# Reshaping a minibinder against a Geomicrobium methyltransferase

Our story began with a phenylalanine in a loop of the target, a methyltransferase from Geomicrobium sp. JCM 19037. Several strands of a 94-residue minibinder converged on its ring. Every structure and every verdict on binding here came from computation, and none from experiment.

The target sequence: MNIAEYLKPGGMMVMSVPNFMHSSVVIPMLEGKWQVNDGGVTKWSHLRHFTPFTVDDLFPSEHFNMRVKTYTQLQQDEKQQAFLQDIQEAGKKHGISVDHLAQLSSMYQIILQVEWLGGEKK

The starting binder: MDLEEYARQNSVYLQKKRNRKGNPYLRLFALDPEQQMLKAVIRADGDDAIVTVQYQAPSSKEAKKSLDEFAEKMREAARIQYGDKKIKIRRIEN

Predicted structure:
């Protein structure tokens, strides 16, 4: 989708993108229970999957300014959070870059406000 | 120390990217104490390495310190990747 056709420079858009790092994706995957279904985060996975780090691929900085990136939280399962914290500590021990896993996996939707900067960059 | 190990040791999420022309650049993220995403882009430009740090206005002294520390980490990341280039760093508040 090319939203540049619909906005003047300085125009703003607000949207939400499901977080593929959310515990409702990560935990079932680790349990071997990954399935594609009609709703939730896995329906989005039919086309593309985004994390808080890769969502920026939708909005190249040549043409967009990401004014806001924030998050919603829906799930507060204490056992799952404790488990993810343990994985985070194990990652540190073994040099695997999951330093904020427990925090990132609690984020459900990534909420963006994006400014269109105009067409071709000179 | 290589760039990927430096990023791991400093809790920085590192992505190696290419623009539309195929030119490489680095995109890096960290979370500050207020759970805002700090972002940097590092790219070569002739004899320079350009570091651009993007951030939300910090609302605490701790977040301000975290931003300053992130910027210094990005300067060092640029030195590791582009050590023979002059490092130019700028900060952009959203």
């Amino acid at each position: 989708m090319n939203i540049a056709e619909y906005l003047k420079p300085g125009g703003m858009m607000v949207m939400s993108v499901p977080n593929f790092m959310h515990s409702s994706v990560v935990i079932p995957m680790l349990e071997g229970k990954w399935q594609v279904n009609d709703g939730g985060v896995t329906k989005w996975s039919h086309l593309r999957h985004f994390t808080p780090f890769t969502v920026d691929d939708l909005f190249p900085s040549e043409h967009f300014n990401m004014r806001v990136k924030t998050y919603t939280q829906l799930q507060q399962d204490e056992k799952q959070q404790a488990f993810l914290q343990d994985i985070q500590e194990a990652g540190k021990k073994h040099g695997i870059s999951v330093d904020h896993l427990a925090q990132l996996s609690s984020m459900y939707q990534i909420i963006l406000q994006v400014e269109w900067l105009g067409g071709e960059k000179k | 120390m290589d760039l990927e190990e430096y990023a791991r040791q400093n809790s920085v999420y590192l992505q190696k990217k290419r623009n539309r022309k195929g030119n490489p650049y680095l995109r890096l993220f960290a979370l500050d104490p207020e759970q805002q995403m700090l972002k940097a882009v590092i790219r070569a430009d002739g004899d320079d390495a350009i570091v651009t740090v993007q951030y939300q206005a910090p609302s605490s002294k701790e977040a301000k310190k975290s931003l300053d520390e992130f910027a210094e980490k990005m300067r060092e990341a640029a030195r590791i990747q582009y050590g023979d280039k002059k490092i130019k760093i700028r900060r952009i508040e959203n």

That phenylalanine was Phe53, and the binder's Tyr13, Gln15, Phe29 and Met37 packed around it. Nearby, the binder's Lys17 and Arg27 formed salt bridges with the target's Asp57, and its Lys39 paired with Asp56. Binder Leu31 rested on the target's His100, Gln103 and Leu104.

Each step mutated the binder and was compared with the parent sequence, the best design up to that point.

## Valine 41 to glutamate and asparagine 94 to glutamine

Mutating valine 41 to glutamate and asparagine 94 to glutamine was predicted to be beneficial. On the binder's third strand, Val41 had made no steady contact, whereas glutamate hydrogen-bonded to the target's Ser61. The terminal Gln94 still packed on target Arg67 but gave up a hydrogen bond to the Met66 backbone, and binder Arg8 lost one to the target's Gly95 backbone. The new bond to serine was a plausible, though unisolated, cause. This became the parent sequence.

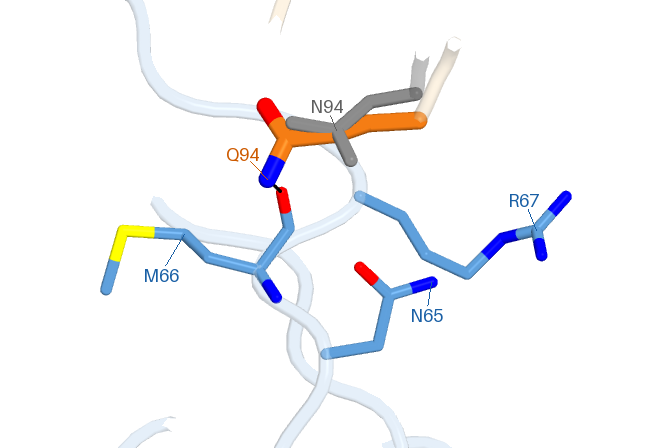
Asparagine 94 to glutamine, with the old side chain in gray, the new one in orange, and the target's Asn65, Met66 and Arg67 in blue. These views use one predicted model apiece and draw its polar contacts as dashes; the text follows the consensus of the predictions, so the two can differ.

## Alanine 30 to lysine and glutamine 81 to leucine

With alanine 30 to lysine and glutamine 81 to leucine, the design ranked higher. Position 30 lay on the second strand and position 81 on the second helix, and neither held steady contact with the target before or after. The contacts therefore offered no explanation. Both mutations were carried forward.

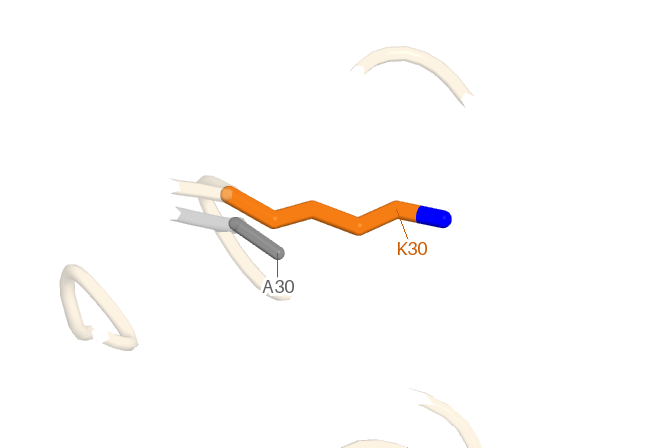
Alanine 30 to lysine, with no target residue near enough to be drawn.

## Serine 11 to glutamine and glutamate 41 to glutamine

Predicted binding was far weaker after serine 11 to glutamine and glutamate 41 to glutamine. The binder's loop residue Ser11 had hydrogen-bonded to target Asp99, where glutamine only packed. Gln41 lost the bond to the target's Ser61 and hardly reached it. A neutral amide is a poorer acceptor than a carboxylate, and glutamine may have been too long to replace serine, but the two effects could not be separated. The parent sequence stayed.

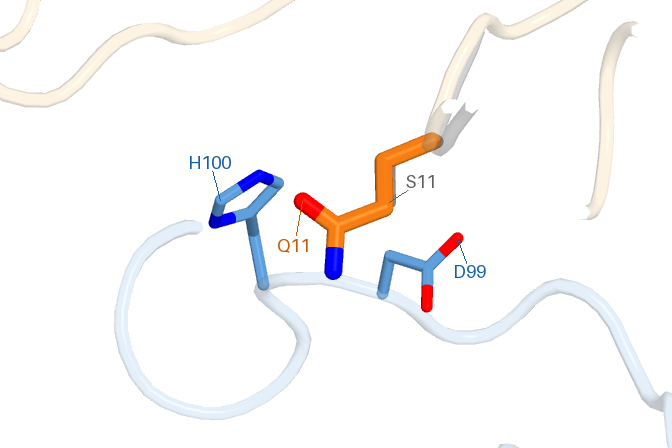
Serine 11 to glutamine, beside the target's Asp99 and His100.

## Arginine 8 to tryptophan and glutamine 56 to methionine

Arginine 8 to tryptophan, paired with glutamine 56 to methionine, ranked far worse. In this parent's model, Arg8 on the first helix was again hydrogen-bonded to the target's Gly95 backbone. Tryptophan instead packed on Lys92, Gly95 and Ser97. Binder Gln56, in a loop, had bonded to the target's Arg67 backbone, while methionine only grazed that residue. Binder Arg20 gained packing on target His63. Trading polar side chains for greasy ones beside exposed backbone may have been costly, and neither mutation was kept.

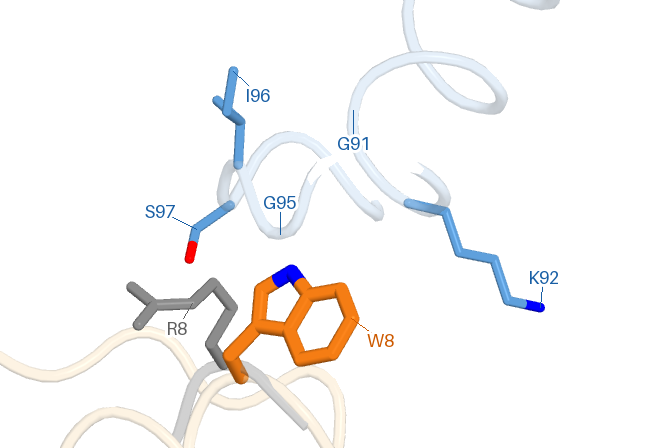
Arginine 8 to tryptophan, near the target's Lys92, Gly95 and Ser97.

## Lysine 21 to glutamate and leucine 31 to methionine

The combination of lysine 21 to glutamate and leucine 31 to methionine was predicted to be neutral. On the second strand, Met31 kept leucine's packing on the target's His100, Gln103 and Leu104, but not on Met107. Loop residue 21 lost a faint contact with target Lys122, and binder Arg43 gained a salt bridge with target Glu62. A flexible hydrophobic side chain seemed tolerable at 31, but the parent sequence stood.

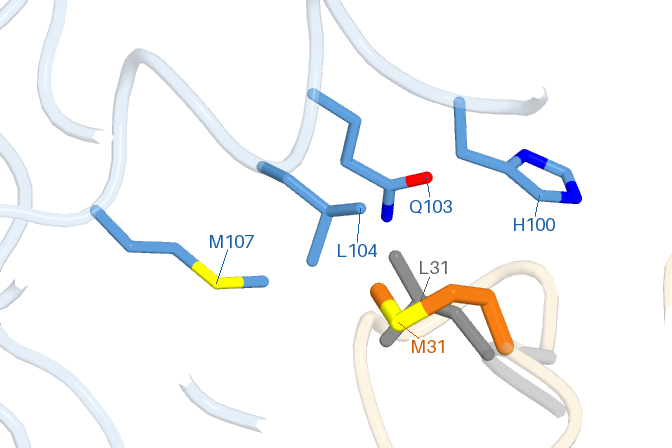
Leucine 31 to methionine, against the target's His100, Gln103, Leu104 and Met107.

## Arginine 20 to lysine and glutamine 54 to arginine

The ranking hardly moved with arginine 20 to lysine and glutamine 54 to arginine. The binder's loop residue Arg20 had brushed the target's Glu62 and His63, and lysine brushed only His63. On the fourth strand, position 54 skimmed target Ser61 with either side chain. Such marginal contacts presumably left little to gain or lose, and the mutations were dropped.

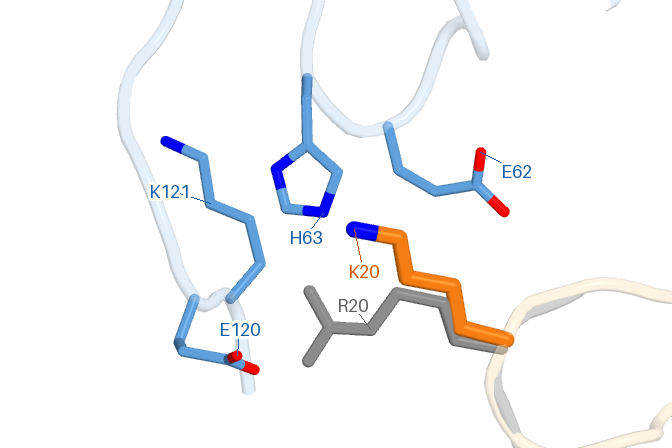
Arginine 20 to lysine, near the target's Glu62, His63, Glu120 and Lys121.

## Tyrosine 13 to phenylalanine and proline 33 to valine

Tyrosine 13 to phenylalanine and proline 33 to valine left predicted binding about the same. On the first strand, either ring packed on the target's Phe53, suggesting that the hydroxyl was dispensable. Loop position 33 had no steady contact either way. Binder Gln15 lost its hydrogen bond to the Phe53 backbone, without evident cost. The parent sequence was retained.

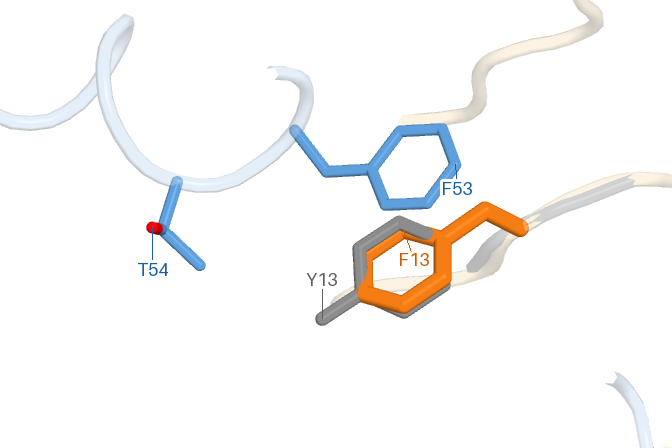
Tyrosine 13 to phenylalanine, beside the target's Phe53 and Thr54.

## Glutamine 15 to tryptophan and glutamate 41 to histidine

Glutamine 15 to tryptophan with glutamate 41 to histidine was predicted to be strongly deleterious. In the parent sequence, Gln15 on the first strand had bonded to the target's Phe53 backbone, and Glu41 to its Ser61. The mutant could not be placed reliably on the target, so its contacts were unknown. Crowding by the indole or loss of the carboxylate could have been responsible. Both mutations were discarded.

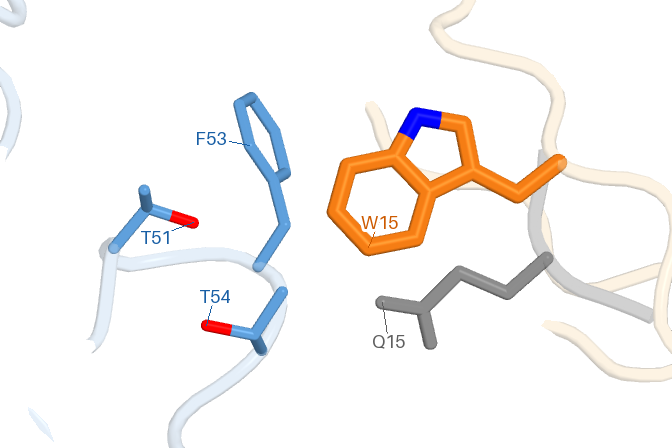
Glutamine 15 to tryptophan, near the target's Thr51, Phe53 and Thr54.

## Lysine 21 to tyrosine and leucine 31 to threonine

After lysine 21 to tyrosine and leucine 31 to threonine, the design ranked lower. Tyr21 packed on target Lys122 and hydrogen-bonded to the Lys121 backbone, while binder Met37 gained target Leu104. Thr31 kept the target's His100, Gln103 and Leu104 but lost Met107, and binder Gln56 lost its bond to target Arg67. Methionine had also missed Met107 without penalty, so threonine's small size and polarity were likelier suspects, though Tyr21 could not be cleared. The parent sequence stayed.

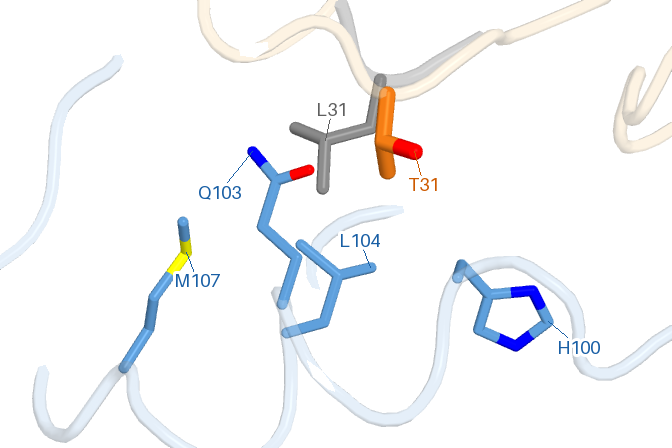
Leucine 31 to threonine, facing the target's His100, Gln103, Leu104 and Met107.

## Phenylalanine 29 to methionine and glutamate 34 to aspartate

Predicted binding was stronger with phenylalanine 29 to methionine and glutamate 34 to aspartate. On the second strand, Met29 packed on the target's Phe53 and Asp56, as the ring had, and loop position 34 remained out of steady contact. Binder Met37 now also packed on target Pro52 and Lys69, although Gln15 lost its bond to the Phe53 backbone. Perhaps the pliable methionine let its neighbour settle closer. The pair formed the new parent sequence.

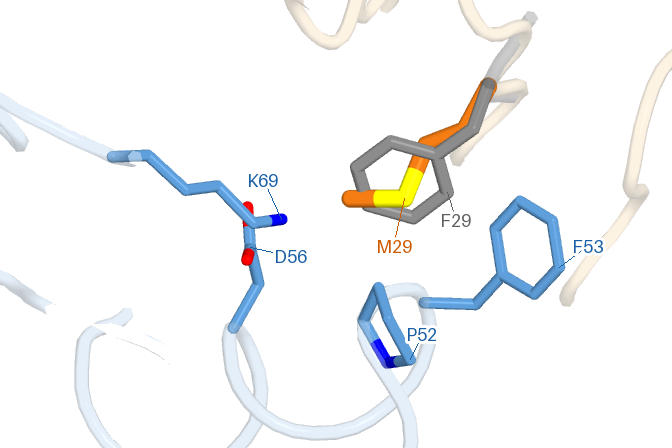
Phenylalanine 29 to methionine, among the target's Pro52, Phe53, Asp56 and Lys69.

## Leucine 31 to tyrosine and glutamine 35 to tyrosine

A step combining leucine 31 to tyrosine and glutamine 35 to tyrosine ranked about level. Tyr31 kept leucine's contacts, added the target's Phe53 and Tyr71, and hydrogen-bonded to Gln103. On the third strand, Gln35 had bonded to target Gln73 and packed on Met107, whereas Tyr35 held no steady contact. Elsewhere, binder Lys30 gained a salt bridge with target Asp99, while binder Gln56 and Gln94 lost bonds to target Arg67 and Asn65. Gains and losses may have cancelled, and neither mutation was adopted.

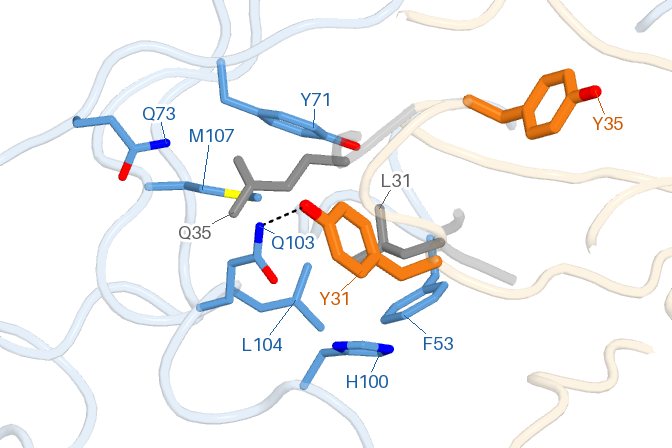
Leucine 31 to tyrosine and glutamine 35 to tyrosine, with the target's Phe53, Tyr71, Gln73, His100, Gln103, Leu104 and Met107.

## Tyrosine 13 to asparagine and tyrosine 55 to isoleucine

Tyrosine 13 to asparagine together with tyrosine 55 to isoleucine ranked better. Asn13 still packed on the target's Phe53, so that contact needed no ring. On the fourth strand, Ile55 grazed target Arg67, where tyrosine had made no steady contact. Binder Gln15 regained its bond to the Phe53 backbone, and the backbone of binder Asp32 bonded to target Gln103. Binder Gln56 and Gln94 lost bonds to target Arg67 and Asn65. The sheet may have reseated itself, though neither mutation could be singled out. Both entered the parent sequence.

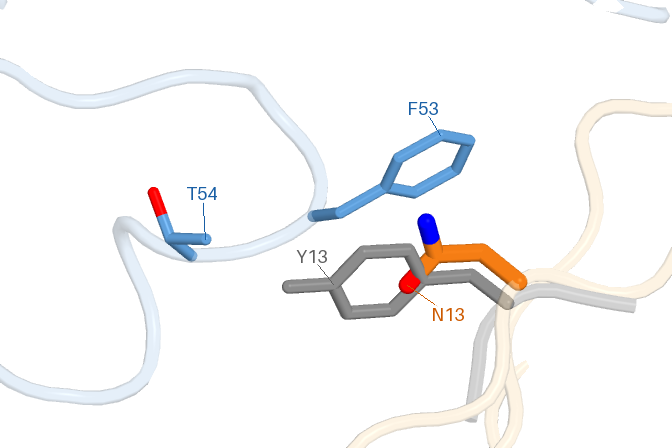
Tyrosine 13 to asparagine, beside the target's Phe53 and Thr54.

## Arginine 20 to tyrosine and alanine 57 to tryptophan

Arginine 20 to tyrosine and alanine 57 to tryptophan were together predicted to be neutral. Tyr20 packed on target Glu62, which arginine had only brushed. The binder's loop residue 57 kept its backbone-to-backbone hydrogen bond with target Arg67, and the indole added packing on Thr70. Such a bond needs no particular side chain, which may explain the tolerance. The parent sequence was unchanged.

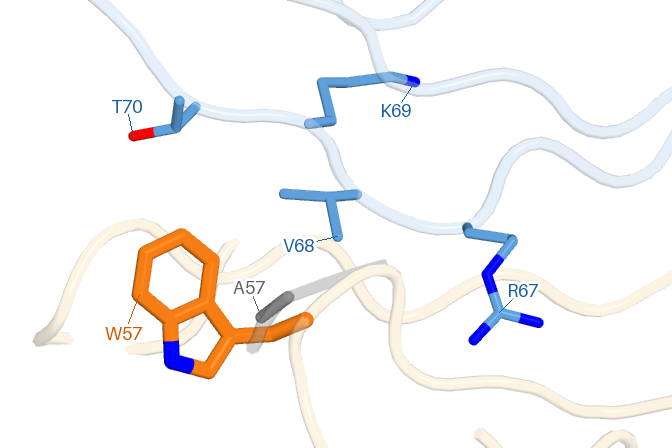
Alanine 57 to tryptophan, along the target's Arg67, Val68, Lys69 and Thr70.

## Lysine 39 to histidine and isoleucine 92 to methionine

Predicted binding was essentially unchanged by lysine 39 to histidine and isoleucine 92 to methionine. On the third strand, the shorter, mostly uncharged histidine lost lysine's salt bridge and scarcely reached target Asp56. In the binder's tail, Met92 packed on target Asn65, which isoleucine had only skimmed. Either the salt bridge mattered little or the new packing offset its loss. Neither mutation was kept.

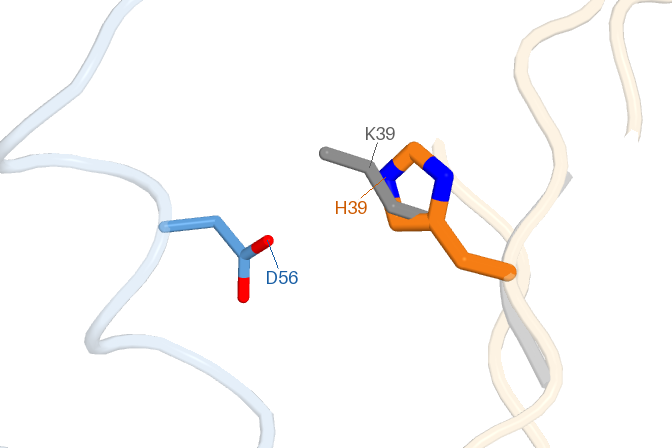
Lysine 39 to histidine, opposite the target's Asp56.

## Lysine 30 to proline and leucine 31 to phenylalanine

The design ranked far lower with lysine 30 to proline and leucine 31 to phenylalanine. Position 30 touched the target only faintly either way, but Phe31 left leucine's patch for the target's Phe53, Ser97 and Asp99. Binder Ser11, Asp32 and Gln35 lost hydrogen bonds to target His100, Gln103 and Gln73, while binder Asp32 and Pro33 shifted onto His100. Since tyrosine had been accommodated at 31, ring size alone seemed an unlikely cause. Proline, lacking a backbone amide hydrogen, may have distorted the strand. The parent sequence stayed.

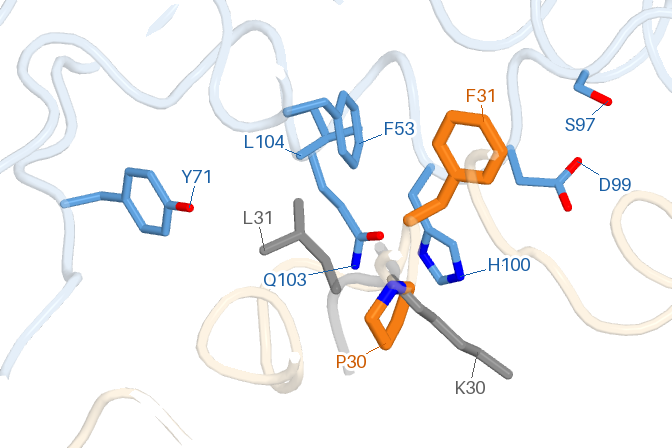
Lysine 30 to proline and leucine 31 to phenylalanine, with the target's Phe53, Ser97, Asp99, His100, Gln103 and Leu104.

## Lysine 30 to arginine and leucine 31 to isoleucine

Lysine 30 to arginine with leucine 31 to isoleucine ranked no better and no worse. Arg30 only grazed target His100. Ile31 preserved leucine's packing, added target Tyr71, and bonded through its backbone to His100. Both swaps conserved the side chain's character, which probably kept the strand in place. They were not carried forward.

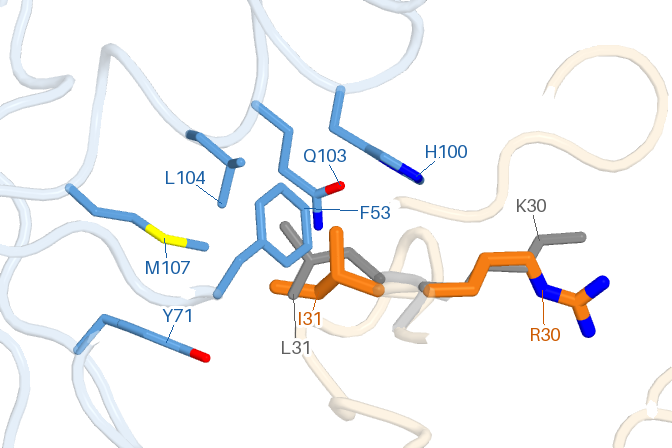
Lysine 30 to arginine and leucine 31 to isoleucine, with the target's Phe53, Tyr71, His100, Gln103, Leu104 and Met107.

## What the predictions favored

The best design overall was the parent sequence formed by adding tyrosine 13 to asparagine and tyrosine 55 to isoleucine. It also carried Met29, Lys30, Asp34, Glu41, Leu81 and Gln94. It ranked far better than the start, and its interface was predicted with confidence.

The final binder: MDLEEYARQNSVNLQKKRNRKGNPYLRLMKLDPDQQMLKAEIRADGDDAIVTVQIQAPSSKEAKKSLDEFAEKMREAARILYGDKKIKIRRIEQ

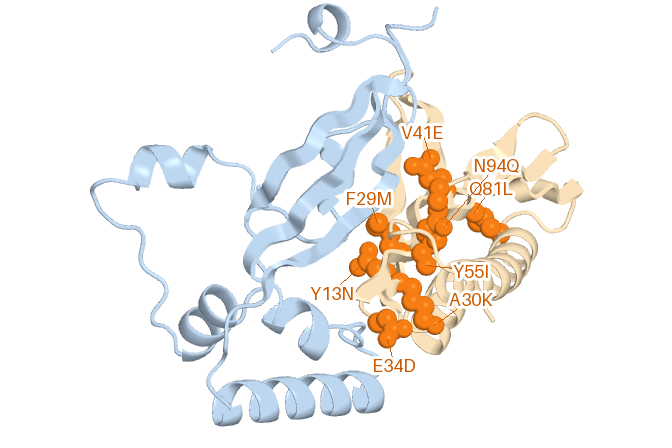
The whole final complex, with the target in pale blue, the binder in pale orange, and side chains that differ from the start as orange spheres.

Because mutations came in pairs, every preference remained an inference. Around the target's Phe53, the predictions favored modest or flexible binder side chains: Asn13, Gln15, Met29 and Met37. The patch of His100, Gln103, Leu104 and Met107 suited a sizeable, mostly hydrophobic residue at binder position 31, and nothing tried there outranked leucine.

Around this packing, they favored polar partners: binder Ser11 for target Asp99, Glu41 for Ser61, and Gln35 for Gln73. The binder's Lys17, Arg27 and Lys39 complemented the acidic Asp56 and Asp57, although Lys39 appeared replaceable. Its Gln54, Gln56 and Ala57 backbone hydrogen-bonded along the target strand from Asn65 to Lys69.

The changes to avoid were those found in lower-ranking pairs: losing the carboxylate at binder position 41, tryptophan at 8 or 15, glutamine at 11, methionine at 56, threonine at 31 alongside tyrosine at 21, and proline at 30 alongside phenylalanine at 31. Extra contacts at the rim did not by themselves bring stronger predicted binding.